The target is 2-amino-4-hydroxy-6-hydroxymethyldihydropteridine diphosphokinase from Gammaproteobacteria.

Target sequence: MAIIFISIGSNQDAARQIRYGVQRLDEMFSHLKLSKVYESEAVGFEGDNFLNLVARAETQMTIAQVEQIFKSIEKEAGRRRDVPKFSDRALDIDLLLYDDVICEQPIHLPRGEILHHAFVLQPLAEIEPQGKHPVVKKTYQELWQAFDKKEQQKLWAIEFDWQR

Starting minibinder sequence: SRPDLSTYHVAQLKAYLNQLARELIAKSAGGPNTGPARAIRAEIRVELDKVEARAEVLEREPLYSDRIMRRLFRAIASMRRHVQ

The predicted pose of the binder on its target:
């Protein structure tokens, strides 16, 4: 049984997409636990604001199997046939951590987003404050307290209605 | 007063793009064909070359997901369209 952490985000019909993604993750993984939902400013002229959260879950699946599940859920959410392959996706689901694994294949873990993006680190520190980053050996609470927030997009927690 | 981007991470590049967007809006308040509006667009075009060059270096690093990098490049492209 592995403990995993998942970044979930959207900037296109974001509330609906987040509800869909979380519903599907709850169906596929055990003991799903969610952070608050955070909103951040769009980048440049890219479009709507982002919604982001981090989830904690338990699984017996391998990293590769977990990645395939995430790709499948993203494909379900991107139901428009005319979306270019390089356009913004309706839903982003990324594996951040798989236990304390440090690897380059099948994907790089731990993800660099943890140390460099407030929209990952803040919700991660919220739900796993005493967890330690496998490389830098500091707790996520310590990492968040030391984080230079002035160089980030504005980010704030929102009240989120998980009901339809 | 333009920063050296050679050590910026992806998050810092995103914040810089947002700063440039705010400058464009502010300097274009009098209309798109005014002196200030044309000057800031020209300046931002130069800055976008620097941002893109730095992003290309970061794209080769294994710490960033393809999705993060694609979103950054799309934000750069969108900004270029606004400053044509």
């Amino acid at each position: 049984m592995a403990i995993i952490f998942i970044s979930i985000g959207s900037n296109q019909d974001a509330a609906r997409q987040i509800r869909y993604g979380v519903q599907r993750l709850d169906e596929m993984f055990s003991h799903l636990k969610l952070s608050k939902v955070y909103e951040s400013e769009a980048v440049g002229f890219e479009g709507d604001n982002f919604l982001n959260l981090v989830a904690r879950a338990e699984t017996q699946m391998t990293i590769a199997q977990v990645e395939q599940i995430f790709k499948s859920i993203e494909k379900e959410a991107g139901r428009r046939r005319d979306v270019p392959k390089f356009s913004d996706r309706a839903l982003d689901i990324d594996l951040l951590l798989y236990d304390d694994v440090i690897c380059e294949q099948p994907i790089h873990l731990p993800r660099g987003e943890i140390l460099h993006h407030a929209f990952v680190l803040q919700p991660l520190a919220e739900i796993e404050p005493q967890g330690k980053h496998p490389v830098v050996k500091k707790t996520y609470q310590e990492l968040w307290q030391a984080f230079d927030k002035k160089e980030q997009q504005k980010l704030w927690a929102i009240e989120f209605d998980w009901q339809r | 007063s333009r920063p050296d981007l050679s050590t910026y991470h992806v998050a810092q590049l995103k914040a810089y793009l947002n700063q440039l967007a705010r400058e464009l809006i502010a300097k274009s308040a009098g209309g798109p064909n005014t002196g200030p509006a044309r000057a800031i667009r020209a300046e931002i075009r130069v800055e976008l070359d620097k941002v893109e060059a730095r992003a290309e270096v970061l794209e080769r690093e294994p710490l960033y997901s393809d999705r993060i990098m694609r979103r950054l490049f799309r934000a750069i492209a969108s900004m270029r369209r606004h400053v044509q």

All structures and binding effects here are computed predictions, not laboratory measurements.

## Candidate 1: N18T

N18T is predicted to be binding-neutral. It swaps an amide in the binder's first helix for a shorter, branched alcohol. Neither version can be placed reliably on the target, so there are no contacts to compare, and the starting design remains the current lead.

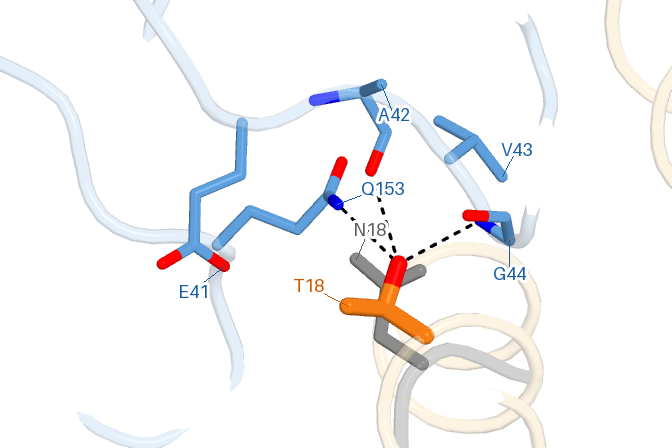
N18T with target E41, A42, V43, G44 and Q153, showing the old side chain in gray, the new in orange and target residues in blue. Throughout, dashed lines are the polar contacts of just the one model drawn; the discussion ignores those that don't recur across predictions.

## Candidate 2: L63V

The binder bearing L63V is predicted to engage the target about as tightly as the current lead does. Shortening this hydrophobic loop residue still leaves the binding mode unresolved, and the mutation is set aside.

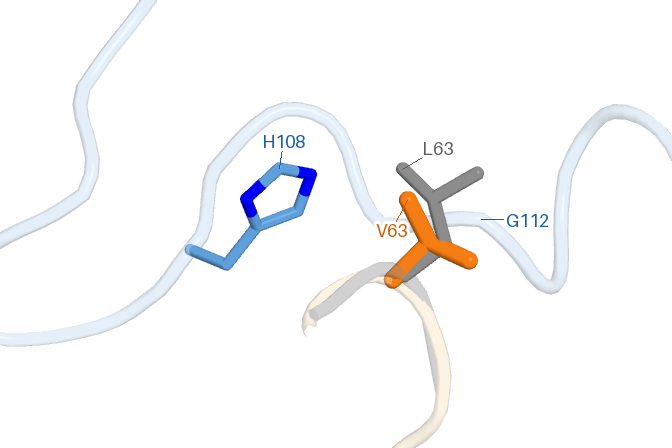
L63V with target H108 and G112.

## Candidate 3: R67S

When R67S is introduced, the modelled complex is tighter. The binder now settles into a defined position, with S67, in helix 3, resting against target D92 and hydrogen-bonding to target D94. Arginine might seem the natural partner for two aspartates, but there is probably too little room for it, whereas a small hydroxyl fits. R67S is carried forward.

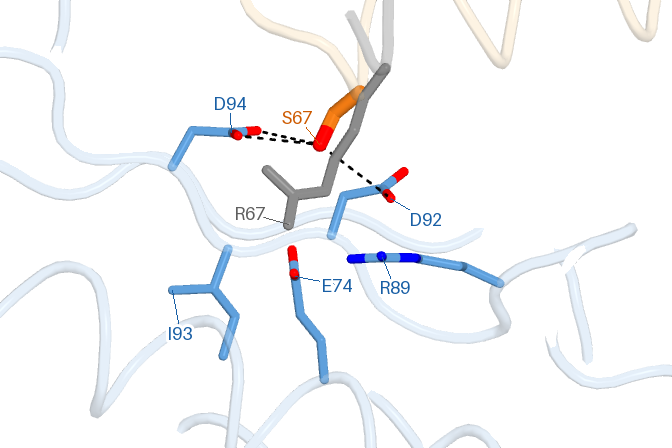
R67S with target E74, R89, D92, I93 and D94.

## Candidate 4: P62G

P62G is strongly favorable for predicted binding. The proline, in the loop before helix 3, lies against target H108; glycine instead makes a backbone hydrogen bond to target R111. Nearby, the backbone of binder E61 gains a hydrogen bond to target H108, and binder S65 gains one to target R111.

In exchange, binder A21 and I25 lose contact with target G44 and F45, respectively, and binder Y64 loses its hydrogen bond to target H116. Glycine probably lets the loop adopt a shape that other residues reach poorly. P62G joins the current lead.

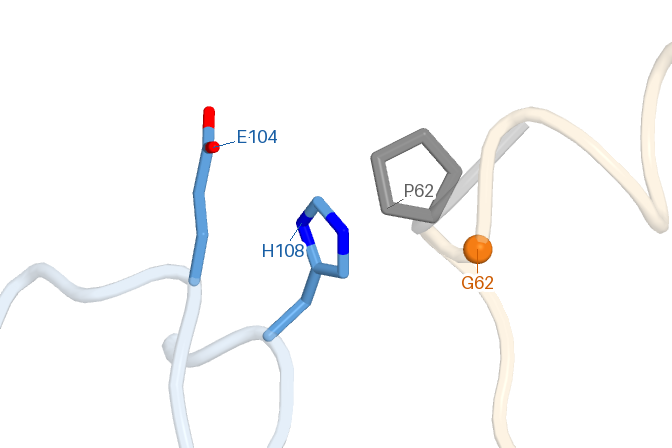
P62G with target E104 and H108.

## Candidate 5: A11E/L17Y

The A11E/L17Y variant seems, by prediction, to bind less strongly than the current lead. Both positions are in helix 1. A11 only grazes target H116, H117, E151 and Q152, while glutamate contacts and hydrogen-bonds to H117. Position 17 trades a glancing contact with target V43 for equally faint ones with G44 and F45.

Binder K14 leaves target V43 for a salt bridge with E46, and binder R71 gains a hydrogen bond to target Q153. These gains do not explain the decline. An acid near target E151 may be costly, but neither mutation is isolated. Both are dropped.

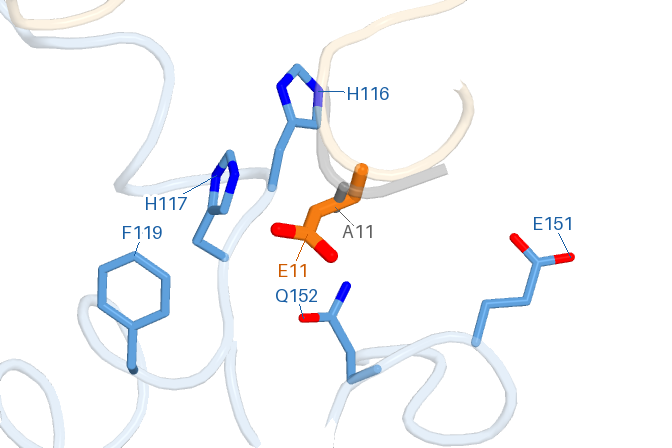
A11E with target H116, H117, F119, E151 and Q152.

## Candidate 6: A11L

With A11L, affinity is expected to decrease. Leucine presses against target H117 and Q152, which alanine only brushes. Binder Y64 also regains its hydrogen bond to target H116, and binder S65 settles against target R111. More contact evidently need not help; position 11 may have comfortable room for only a small residue. Alanine stays.

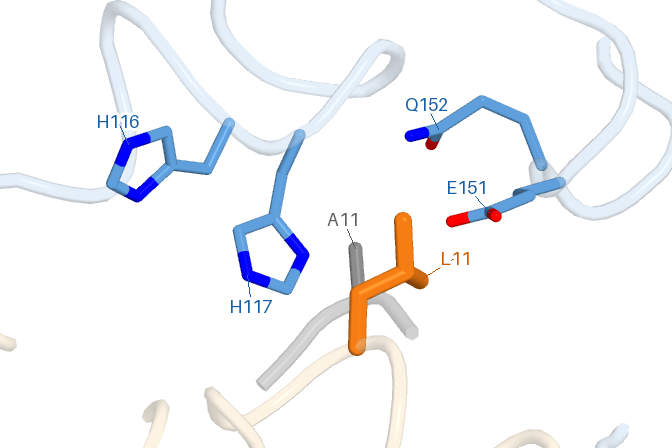
A11L with target H116, H117, E151 and Q152.

## Candidate 7: G62Y

G62Y is a large predicted loss for binding. Where glycine supplies a backbone hydrogen bond to target R111, tyrosine leaves the whole binder without a dependable placement. This fits the idea that the loop needs glycine's backbone freedom or its lack of bulk. Glycine is retained.

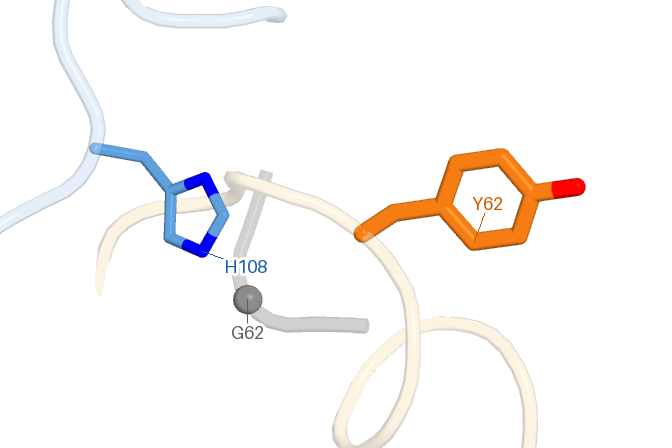
G62Y laid onto the earlier design's pose, with target H108.

## Candidate 8: H9R

The binder bearing H9R is modelled to hold the target about as tightly as the current lead does. Arginine at this loop position lies against target H116, just as histidine does, which suggests that either has enough reach. Binder A21, I25 and Y64 recover their interactions with target G44, F45 and H116, respectively, without a clear benefit. H9R is not kept.

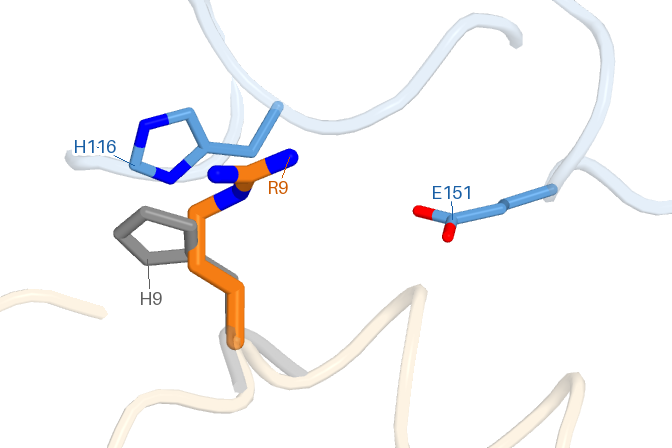
H9R with target H116 and E151.

## Candidate 9: N18T/I68V

When N18T/I68V is introduced, the predicted strength of the complex is essentially unchanged. T18 preserves asparagine's hydrogen bond to the backbone of target G44 but gives up contact with V43. In helix 3, V68 still touches target E113 but, unlike isoleucine, falls short of F119.

Binder A21 picks up target G44, and binder S65 exchanges its hydrogen bond to target R111 for simple packing. The two smaller side chains appear tolerated together, but the current lead stands.

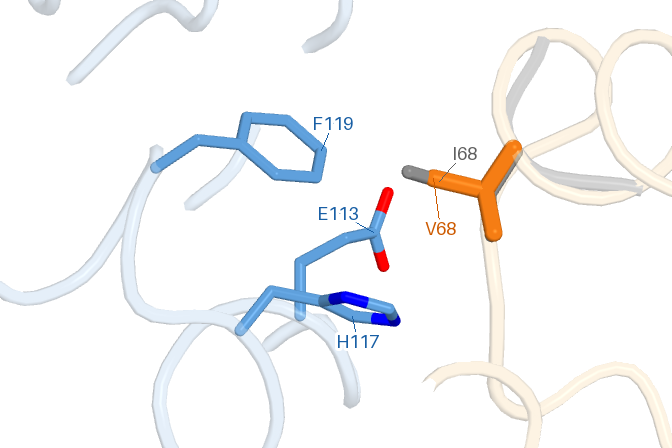
I68V with target E113, H117 and F119.

## Candidate 10: A11T/G62H

A11T/G62H is computed to be highly unfavorable for binding. T11 skims the same target residues as alanine. H62 loses the backbone hydrogen bond to target R111 and leans on H108, much as proline does. The hydrogen bonds from binder E61 to target H108 and binder S65 to target R111 vanish, as does the contact of binder H9 with target H116, although the backbone of binder Y64 now bonds to R111.

This looks like a reversal of P62G, making G62H the likelier cause, but A11T may contribute. Neither is kept.

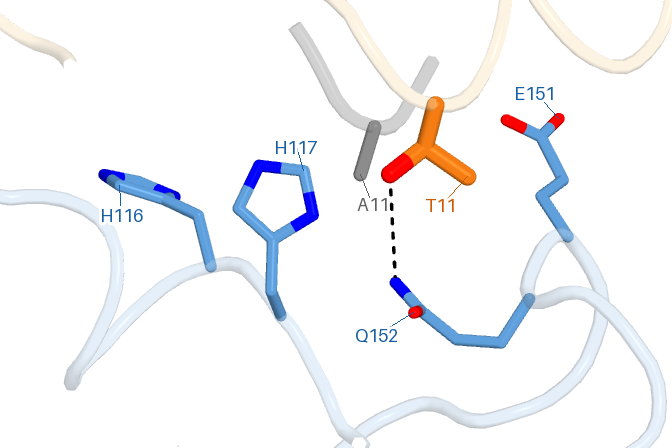
A11T with target H116, H117, E151 and Q152.

## Candidate 11: A15S

In the predictions, the A15S variant seems to bind about as strongly as the current lead. Alanine in helix 1 sits against target E151, while serine hardly reaches it and forms no hydrogen bond there. Binder I25 regains target F45 and binder Y64 its hydrogen bond to target H116, perhaps compensating. The current lead is unchanged.

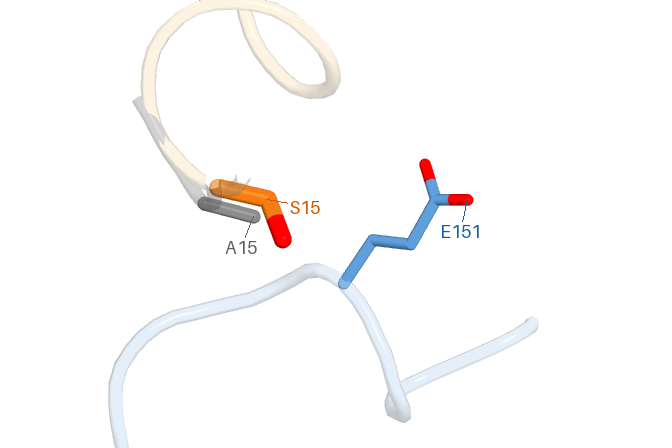
A15S with target E151.

## Candidate 12: L63F/Y64A

With L63F/Y64A, affinity is expected to fall sharply. In the current lead's loop, L63 touches target G112 and shares a backbone-to-backbone hydrogen bond with it, while Y64 spreads across target G112, E113 and H116. The variant has no well-defined binding mode. Losing the tyrosine's broad surface is a plausible cause, but so is crowding by phenylalanine. The pair is discarded.

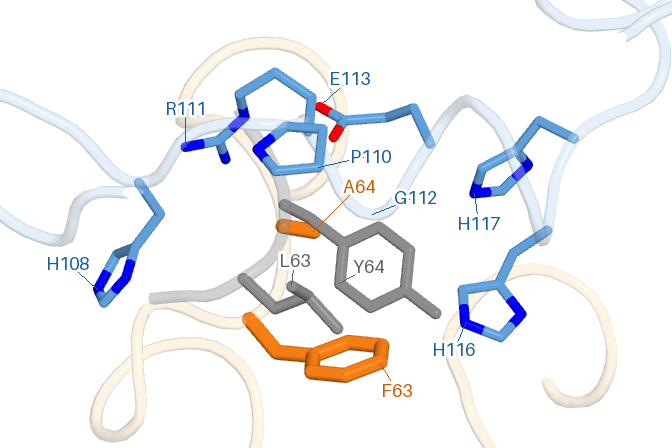
L63F/Y64A with target H108, P110, R111, G112, E113, H116 and H117.

## Candidate 13: A21D/Y64Q

A21D/Y64Q is a major loss for predicted binding, and again the binder cannot be placed with confidence. A21D puts a charge in helix 1 where a methyl group meets target F45, and Y64Q removes the ring covering target G112, E113 and H116. Both variants lacking Y64 fare badly, which suggests that the ring matters, though each carries a second mutation. Neither change is retained.

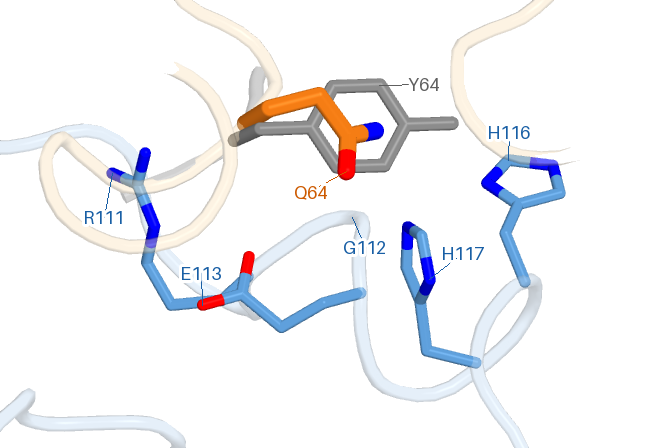
Y64Q with target R111, G112, E113, H116 and H117.

## Candidate 14: L63V/A75L

The binder bearing L63V/A75L is predicted to engage the target more tightly than the current lead does. V63 keeps the backbone hydrogen bond to target G112 while losing leucine's packing there. In helix 3, L75 meets target V43 and E46, as alanine does. Binder S65 gains packing against target R111, and binder K14 leaves target V43.

Leucine may bury V43 more fully than alanine can. Still, the credit cannot be divided, because L63V appears alone only in a design with no settled binding mode. Both mutations are carried forward.

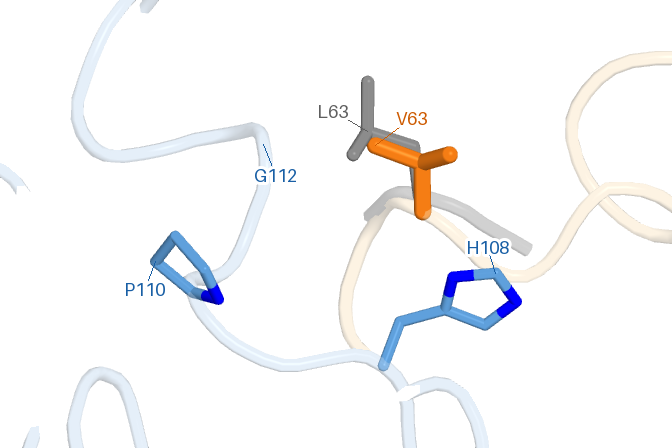
L63V with target H108, P110 and G112.

## Candidate 15: H9S

When H9S is introduced, the modelled complex is weaker. Histidine rests on target H116, whereas serine makes no lasting contact with the target. New packing of binder A15 on target E151 and binder S78 on target F45 does not make up the difference. Since arginine is tolerated here, serine is probably just too short. Histidine stays.

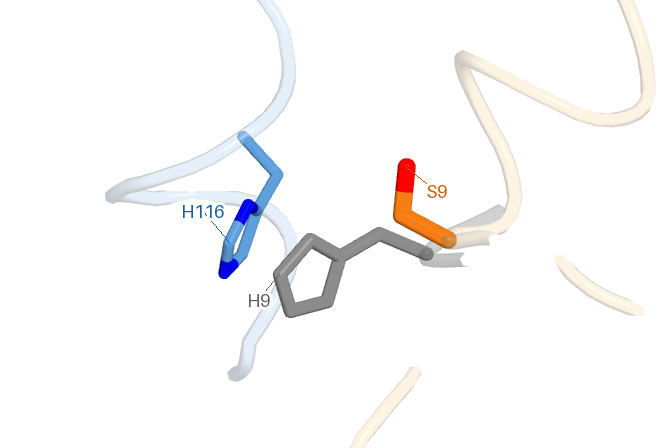
H9S with target H116.

## The final design

The best design overall is candidate 14, which carries P62G/L63V/R67S/A75L. It is predicted to bind far better than the start, through a confidently modelled interface.

Final sequence: SRPDLSTYHVAQLKAYLNQLARELIAKSAGGPNTGPARAIRAEIRVELDKVEARAEVLEREGVYSDSIMRRLFRLIASMRRHVQ

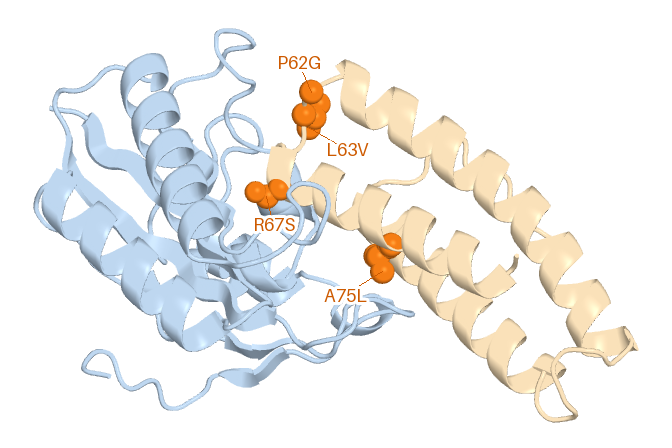
The whole final complex, with the target in pale blue, the binder in pale orange and side chains that differ from the start as orange spheres.

## What this target wants

The predictions favor a binder whose backbone at positions 61 to 63 hydrogen-bonds to target H108, R111 and G112, with glycine at 62. Next to it, aromatic binder Y64 covers target G112 and E113, and binder S65 hydrogen-bonds to E113.

In helix 3, they favor a small polar residue at 67, facing target D92 and D94, with binder R70 supplying the salt bridge to D92. Aliphatic side chains suit position 68, by target E113 and F119, and position 75, by target V43 and E46. Target F45 is surrounded by binder A21, L24, M79 and H82, a largely nonpolar setting. Near the binder's N-terminus, the preference is for a side chain at 9 long enough to reach target H116, alanine at 11, and a hydrogen-bonding residue at 18 for the backbone of target G44.

The predictions argue against proline or bulky rings at 62, arginine at 67, leucine at 11 and serine at 9. On the less certain evidence of paired mutations, they also discourage acids at 11 or 21 and removal of the ring at 64.